# Mutating a nanobody against the ribonuclease P protein of Alcanivorax borkumensis

A phenylalanine projecting from a helix marked the binding site on the target, the ribonuclease P protein component of Alcanivorax borkumensis. Beside that helix lay strands and loops carrying hydrophobic side chains, lysine and arginines. Every structure described here was predicted, and every binding outcome was computed from those structures rather than measured.

Target sequence: MPISQAFTRQHRLLTGPQYQTVFDQPEWKVGLGGYLLLVTRNSQPHPRLGLVIGRKRVKRAVDRARIKRRVREQFRCRQQELAGLDIILLVRGRIENPNPNQVTLDITRLFDKLLAKCRQA

Starting nanobody sequence: EVQLLESGGGEVQPGGSLRLSCAASGFTSSILLMSWYRQAPGKQREWVSTIYFDDQIFYAESVKGRFTISRDNAKNTLYLQMSSLRAEDTAVYYCAALTVSPRTYDLYKYWGQGTLVTVKP

Here is the predicted structure of the unmutated complex.
Amino acid sequence: MPISQAFTRQHRLLTGPQYQTVFDQPEWKVGLGGYLLLVTRNSQPHPRLGLVIGRKRVKRAVDRARIKRRVREQFRCRQQELAGLDIILLVRGRIENPNPNQVTLDITRLFDKLLAKCRQA
Amino acid sequence: EVQLLESGGGEVQPGGSLRLSCAASGFTSSILLMSWYRQAPGKQREWVSTIYFDDQIFYAESVKGRFTISRDNAKNTLYLQMSSLRAEDTAVYYCAALTVSPRTYDLYKYWGQGTLVTVKP
């Protein structure tokens, strides 16, 4: 039986101090196109995810919602490998080819890059 | 050059209001967030509020409900509307901005010189 991959409130960064900790001293910074992951270690029994998606570069609400959904999906599917990490996904640059398939591919590659960097540490 | 210039400080009676401004200029990298901090005499600088480039807002518990952070993107100016002021709000208030470089993803924090708020006893 697979381990639970639920995304619950405890898997979210919810407070200013939680976000600040990641922004103050990220241990890993991983970029792909207009996407950036900032990552630091936490003391929680599980990983946590926060999102900062700028309307200037992703103007349509449906496109922002799609990105959020794909990031949460990748986070859920990889929770065991992401254990002990606080992660913020930033969208601050132009997103080329924002169709659903390309968003999925880019987010998948982004998390692959993160995990590769974490293994090298 | 990069500058953050605070204004709007002064003396006020308990229960009064002030509006602080922070004009940002000279930034060539994207600003990810802007914050207000404050430092009372003999104390450590403490976080007050942050606004992210996607308009997410956080407040320190001690100011929630009394202070409102906002931003005018056209003027590149951060504001802090302070109301129901108390003696313990007396401090030098600092504006801060966090940027990210586009190639290395290095994070840079910039500080203003501060503006004094005095709430009379």

Residues are numbered sequentially along each chain, without an antibody numbering scheme. In the starting model, all three of the binder's variable loops met the target. Leu32 and Leu33 in CDR1, Tyr52 in CDR2 and Leu98 in CDR3 surrounded the phenylalanine, target Phe23. CDR2 also lay along target Leu51 to Gly54, while CDR3 reached target Pro26, Lys29 and Leu36. Each round mutated the running best, which at first was this starting design.

1. The round changed Leu32 to Val in CDR1, and Phe53 to Leu, Gln56 to Tyr and Phe58 to Val in CDR2. The computed result was far weaker binding to the target. Binder Leu32 had touched target Phe23, and binder Phe53 had covered a patch including target Val52 and Leu90. Binder Gln56 had hydrogen-bonded to the backbone of target Leu51, while binder Phe58 had rested on target Thr15, Gly16 and Tyr19. The variant could not be placed reliably on the target. Shrinking several hydrophobic side chains while replacing a hydrogen-bonding one may have removed too much support, but no single mutation could be blamed. The starting design was kept.

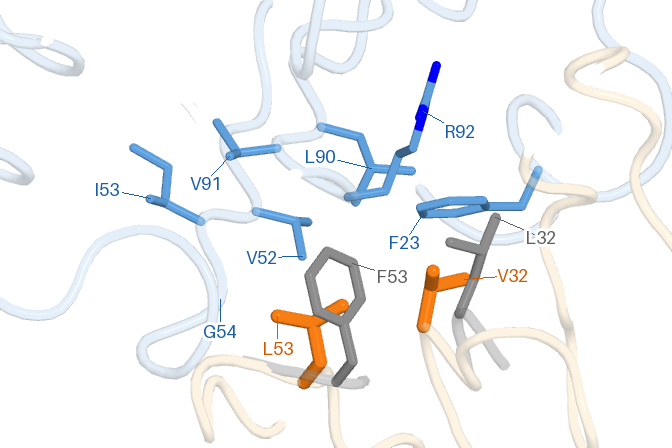
Phe53 to Leu and Leu32 to Val, with old side chains in gray, new ones in orange, and target residues including Phe23, Val52 and Leu90 in blue. Throughout, dashed lines are the polar contacts of just the one model drawn; the description keeps to bonds found in a majority of the models.

2. With Ser29 to Asp and Leu33 to Phe swapped into CDR1, and Arg103 to Tyr and Tyr105 to Glu into CDR3, the nanobody ended up a slightly stronger predicted binder. Binder Phe33 kept the leucine's contact with target Phe23. Binder Glu105, like the tyrosine, lay against target Lys29 and Leu36, and it added hydrogen bonds involving backbone atoms with target Lys29 and Gly31. Binder positions 29 and 103 had no consistent contact before or after. Aromatic packing and a more negative charge may both have suited this basic site, though their effects were not separated. All four mutations were carried forward.

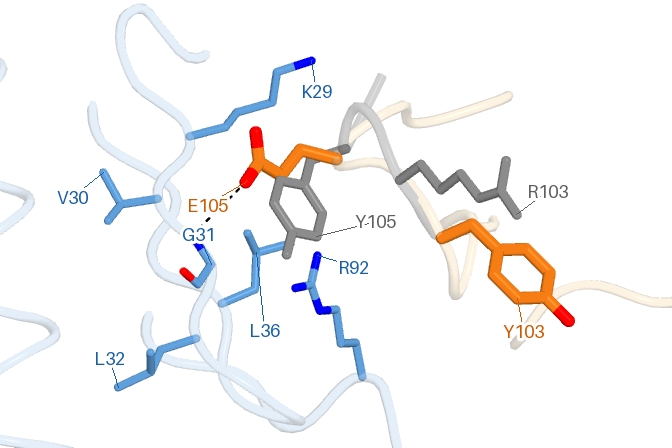
Tyr105 to Glu and Arg103 to Tyr, shown with target Lys29, Gly31, Leu36 and Arg92.

3. As a result of Tyr52 to Phe in CDR2 and Glu105 to Trp in CDR3, much predicted affinity was lost. Binder Tyr52 had nestled against target Tyr19, Phe23 and Val52, and binder Glu105 had engaged the strand carrying target Lys29 and Gly31. No dependable pose emerged for the variant. Losing the tyrosine hydroxyl, accommodating a bulky indole, or both could have been responsible. Neither mutation was kept.

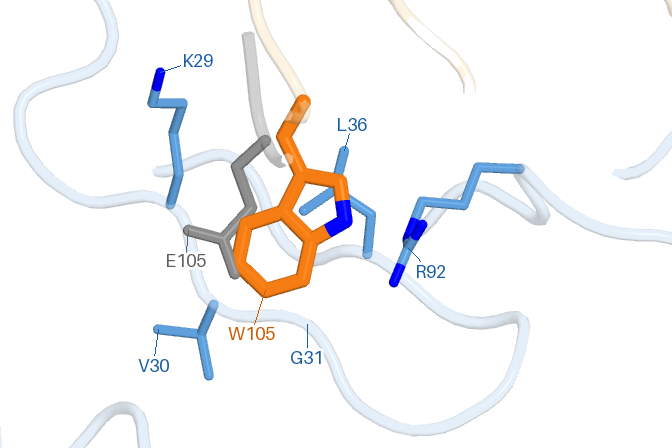
Glu105 to Trp, shown with target Lys29, Gly31, Leu36 and Arg92.

4. Tyr52 to Pro, Phe53 to Ile, Gln56 to Arg and Glu105 to Tyr on the binder sent predicted binding far below the running best. The pose shifted. In CDR2, Pro52 only grazed target Val52, giving up the tyrosine's packing against target Tyr19 and Phe23, and binder Ile53 made only faint contact. Binder Arg56 still hydrogen-bonded to target Tyr19, but no longer to the backbone of target Leu51. New hydrogen bonds from binder Tyr105 to target Gly33 and Arg92 did not rescue the variant. Losing the ring at binder position 52 was a plausible cause, though it was not tested alone. The running best stayed.

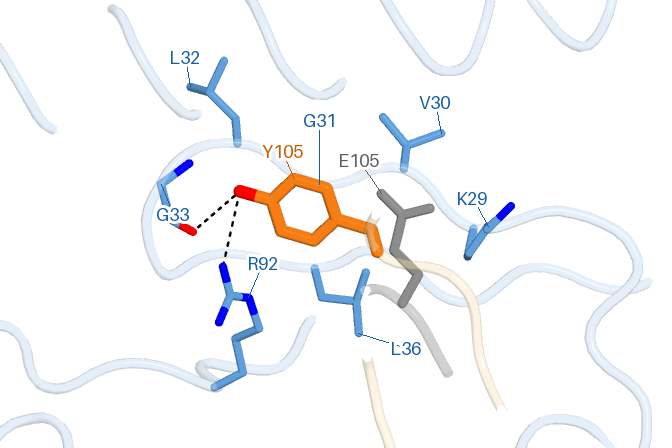
Glu105 to Tyr, shown with target Lys29, Gly31, Gly33, Leu36 and Arg92.

5. The Asp54 to Ser variant's predicted affinity for the target was roughly maintained. In CDR2, the serine still sat against target Val52 and Ile53, but lacked the aspartate's hydrogen bond to the latter's backbone. The salt bridge from binder Asp106 to target Lys29 also disappeared, suggesting that neither interaction was essential. The running best retained Asp54.

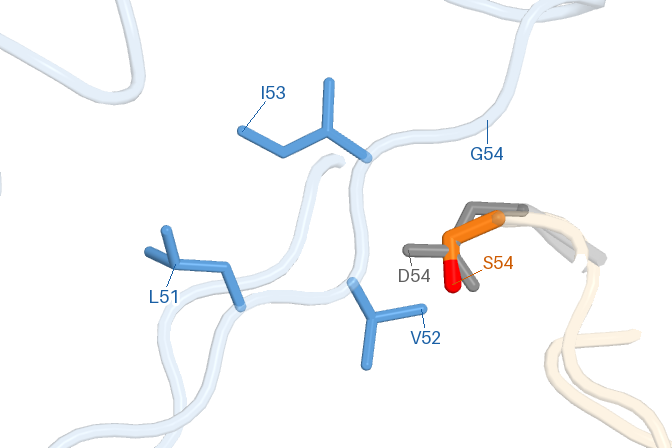
Asp54 to Ser, shown with target Leu51, Val52, Ile53 and Gly54.

6. For Ser101 to Gly and Pro102 to Arg in CDR3, the computed result was slightly tighter binding. Binder position 101 brushed target Arg92 both before and after. Binder Arg102 now brushed it too, whereas the proline had made no lasting contact, and binder Asp106 lost its salt bridge to target Lys29. These contacts did not explain the gain, although adding glycine and removing proline may have let the loop settle more easily. Both mutations joined the running best.

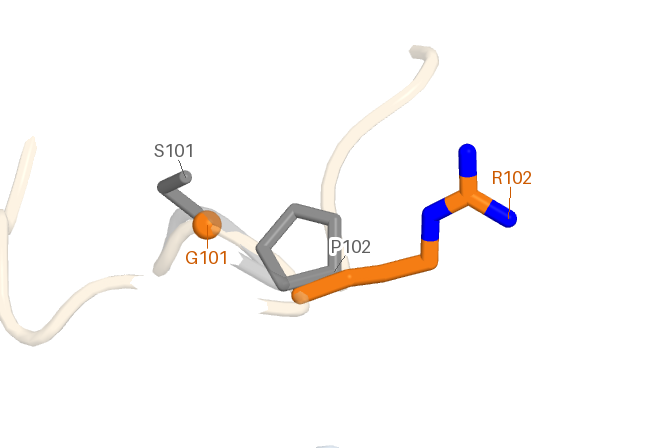
Pro102 to Arg and Ser101 to Gly, with no target residue near enough to be drawn.

7. With Thr104 to Ser and Glu105 to Tyr swapped into CDR3, the nanobody ended up a weaker predicted binder. Binder position 104 lost its backbone hydrogen bond to target Arg92. Binder Tyr105 packed against that arginine and hydrogen-bonded to it, but gave up the glutamate's hydrogen bonds to target Lys29 and Gly31 and its salt bridge to target Lys117. Together, the mutations may have loosened the loop's polar attachments more than the new contacts could repay. The pair was dropped.

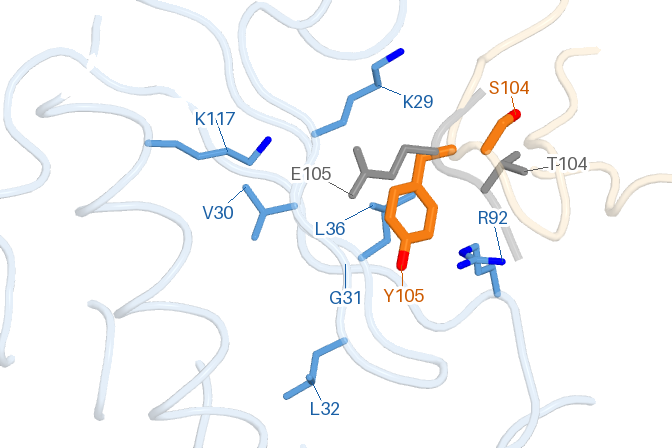
Glu105 to Tyr and Thr104 to Ser, shown with target Lys29, Gly31, Arg92 and Lys117.

8. As a result of Thr104 to Ser alone, predicted affinity was neither appreciably gained nor lost. This time binder Ser104 preserved the hydrogen bond to target Arg92, which used the binder's backbone and so did not require threonine's methyl group. The previous loss therefore seemed to involve Tyr105, either alone or together with the serine. The running best was unchanged.

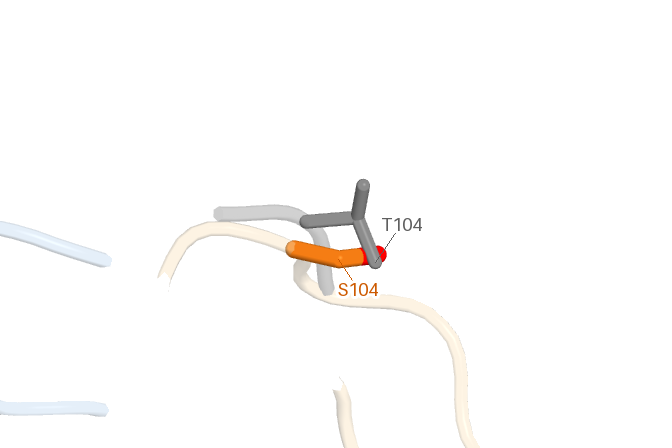
Thr104 to Ser, with no target residue within drawing distance.

9. Leu32 to Arg on the binder brought predicted binding sharply down against the running best. This CDR1 leucine had packed against target Phe23 and Leu90. The arginine left both, lying instead against target Arg92 and bonding to its backbone, with its positive charge close to target Arg57. Binder Leu98 also lost contact with target Phe23. Lost hydrophobic packing, compounded by charge repulsion, probably outweighed the new hydrogen bond. The mutation was discarded.

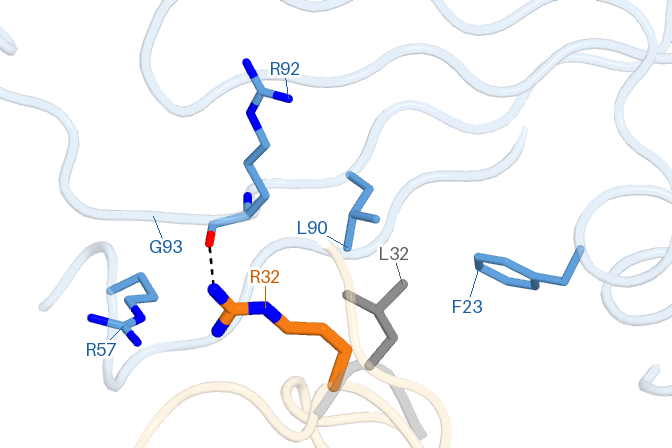
Leu32 to Arg, shown with target Phe23, Arg57, Leu90 and Arg92.

10. The variant with Leu32 to Met and Gly101 to Gln approximately maintained its predicted affinity. Binder Met32 touched target Phe23 and Leu90 as leucine had, consistent with that patch accepting another nonpolar side chain of similar size. In CDR3, Gln101 lost the glycine's glancing contact with target Arg92. Binder Glu105 gained a salt bridge to that arginine but stopped packing against target Lys29. Neither mutation was carried forward.

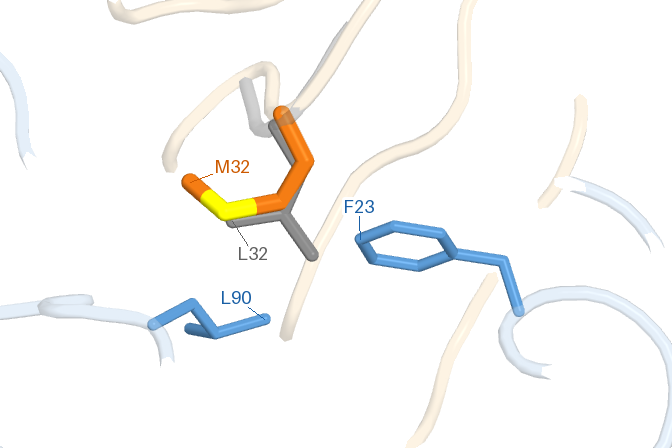
Leu32 to Met, shown with target Phe23 and Leu90.

11. For Leu32 to Ile, the computed result was tighter binding to the target. Binder Ile32 met the same target residues, Phe23 and Leu90, so the contacts alone did not account for the gain. Isoleucine matches leucine in size but branches nearer the backbone, which may have fitted the patch better or steadied CDR1. Because it came alone, this mutation could be credited with the improvement, and it entered the running best.

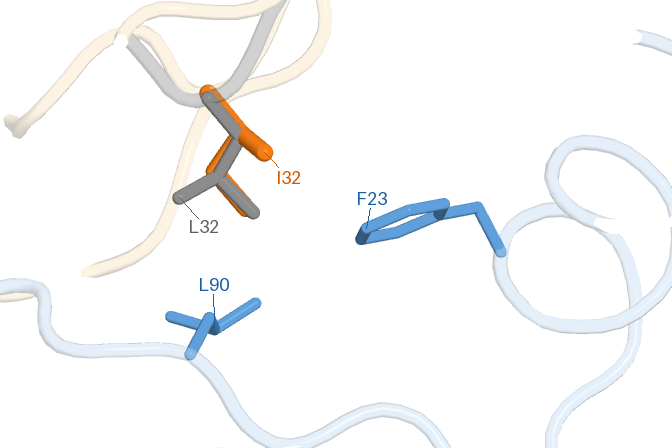
Leu32 to Ile, shown with target Phe23 and Leu90.

12. With Glu105 to Tyr swapped in, the nanobody was predicted to bind much like the running best. Binder Tyr105 kept the backbone hydrogen bond to target Lys29 and traded polar links to target Gly31 and Lys117 for packing against target Gly31 and Arg92. Binder Asp106 regained its salt bridge to target Lys29. This apparently even exchange suggested that the loss in round 7 arose from the combination, although the binder had since acquired Ile32. Glu105 remained.

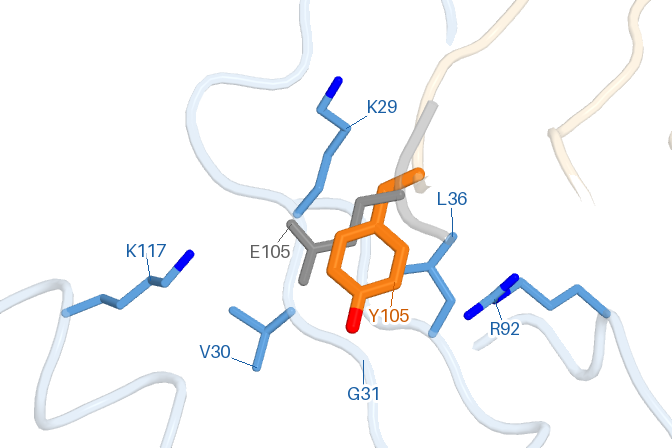
Glu105 to Tyr, shown with target Lys29, Gly31, Leu36, Arg92 and Lys117.

13. As a result of Phe53 to Ile in CDR2 and Thr104 to Ser in CDR3, a little predicted affinity was gained. Binder Ile53 only skimmed target Val52 and Gly54, where the phenylalanine had packed, and binder Ser104 kept the backbone hydrogen bond to target Arg92. Other contacts were lost, including that of binder Val100 with target Arg92, so the interface offered no clear reason for the gain. The serine's neutrality in round 8 hinted that the isoleucine contributed, but it was never tried alone. Both mutations were kept.

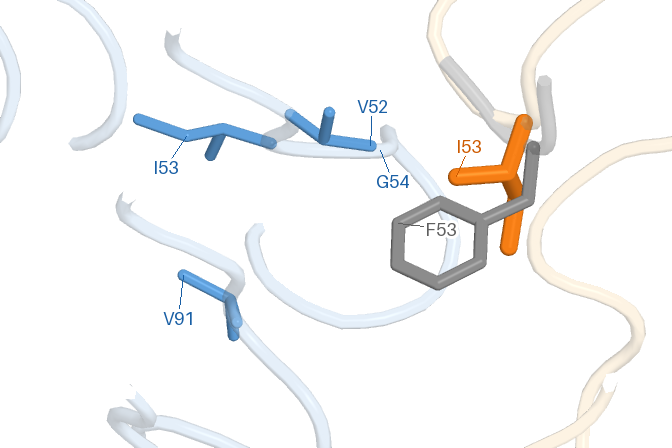
Phe53 to Ile on the binder, shown with target Val52, Ile53, Gly54 and Val91.

14. Phe33 to Tyr and Ser104 to Thr on the binder left predicted binding about level with the running best. In CDR1, Tyr33 retained the packing against target Gln20 and Phe23 and added a hydrogen bond to target Asp24. Binder Thr104 kept the backbone bond to target Arg92. The framework gained hydrogen bonds to target Gln20, while binder Arg102 lost its bond to target Arg92 and binder Leu107 left target Pro26. These changes may have cancelled, and exposed hydrogen bonds often add little because they replace bonds to water. Neither mutation was adopted.

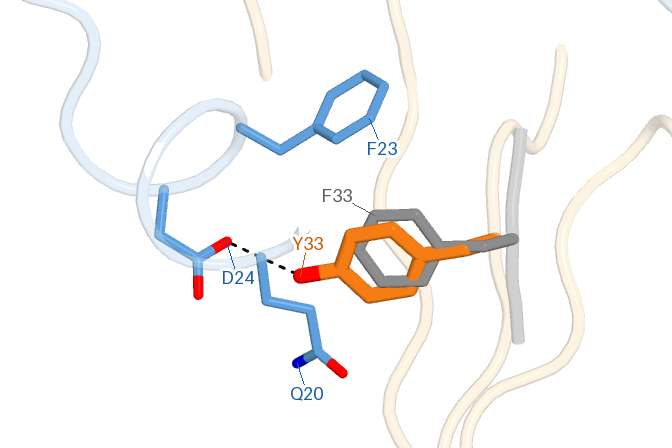
Phe33 to Tyr, shown with target Gln20, Phe23 and Asp24.

The design from round 13 was the best overall, with far stronger predicted binding than the start. It carried Ser29 to Asp, Leu32 to Ile, Leu33 to Phe, Phe53 to Ile, Ser101 to Gly, Pro102 to Arg, Arg103 to Tyr, Thr104 to Ser and Tyr105 to Glu, and its interface was modelled with confidence.

Final sequence: EVQLLESGGGEVQPGGSLRLSCAASGFTDSIIFMSWYRQAPGKQREWVSTIYIDDQIFYAESVKGRFTISRDNAKNTLYLQMSSLRAEDTAVYYCAALTVGRYSEDLYKYWGQGTLVTVKP

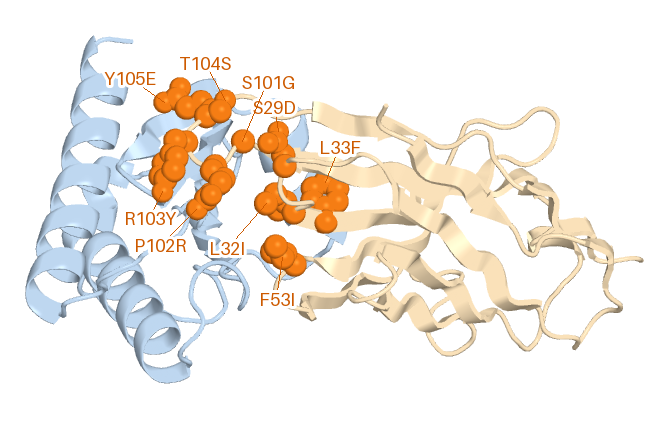
The whole final complex, with the target in pale blue, the binder in pale orange, and side chains that differ from the start as orange spheres.

The predictions favored a binder that enclosed target Phe23 with hydrophobic and aromatic side chains, here Ile32, Phe33, Tyr52 and Leu98. The clearest preference was at binder position 32, where isoleucine did best and leucine or methionine was tolerated. Position 33 accepted phenylalanine or tyrosine. In CDR2, the favored designs retained Tyr52, Gln56 and Phe58 around target Tyr19, although these were only ever mutated in groups. Binder position 53 did not need a ring, and position 54 tolerated serine.

In CDR3, the favored models had backbone hydrogen bonds from serine or threonine at position 104 to target Arg92, and from position 105 to target Lys29. Glutamate served at 105, as did tyrosine when paired with Thr104. The predictions argued against arginine at binder position 32, pairing Ser104 with Tyr105, and replacing several CDR2 contact residues at once. They favored a good nonpolar fit against target Phe23 and Leu90, while extra hydrogen bonds were not reliably rewarded.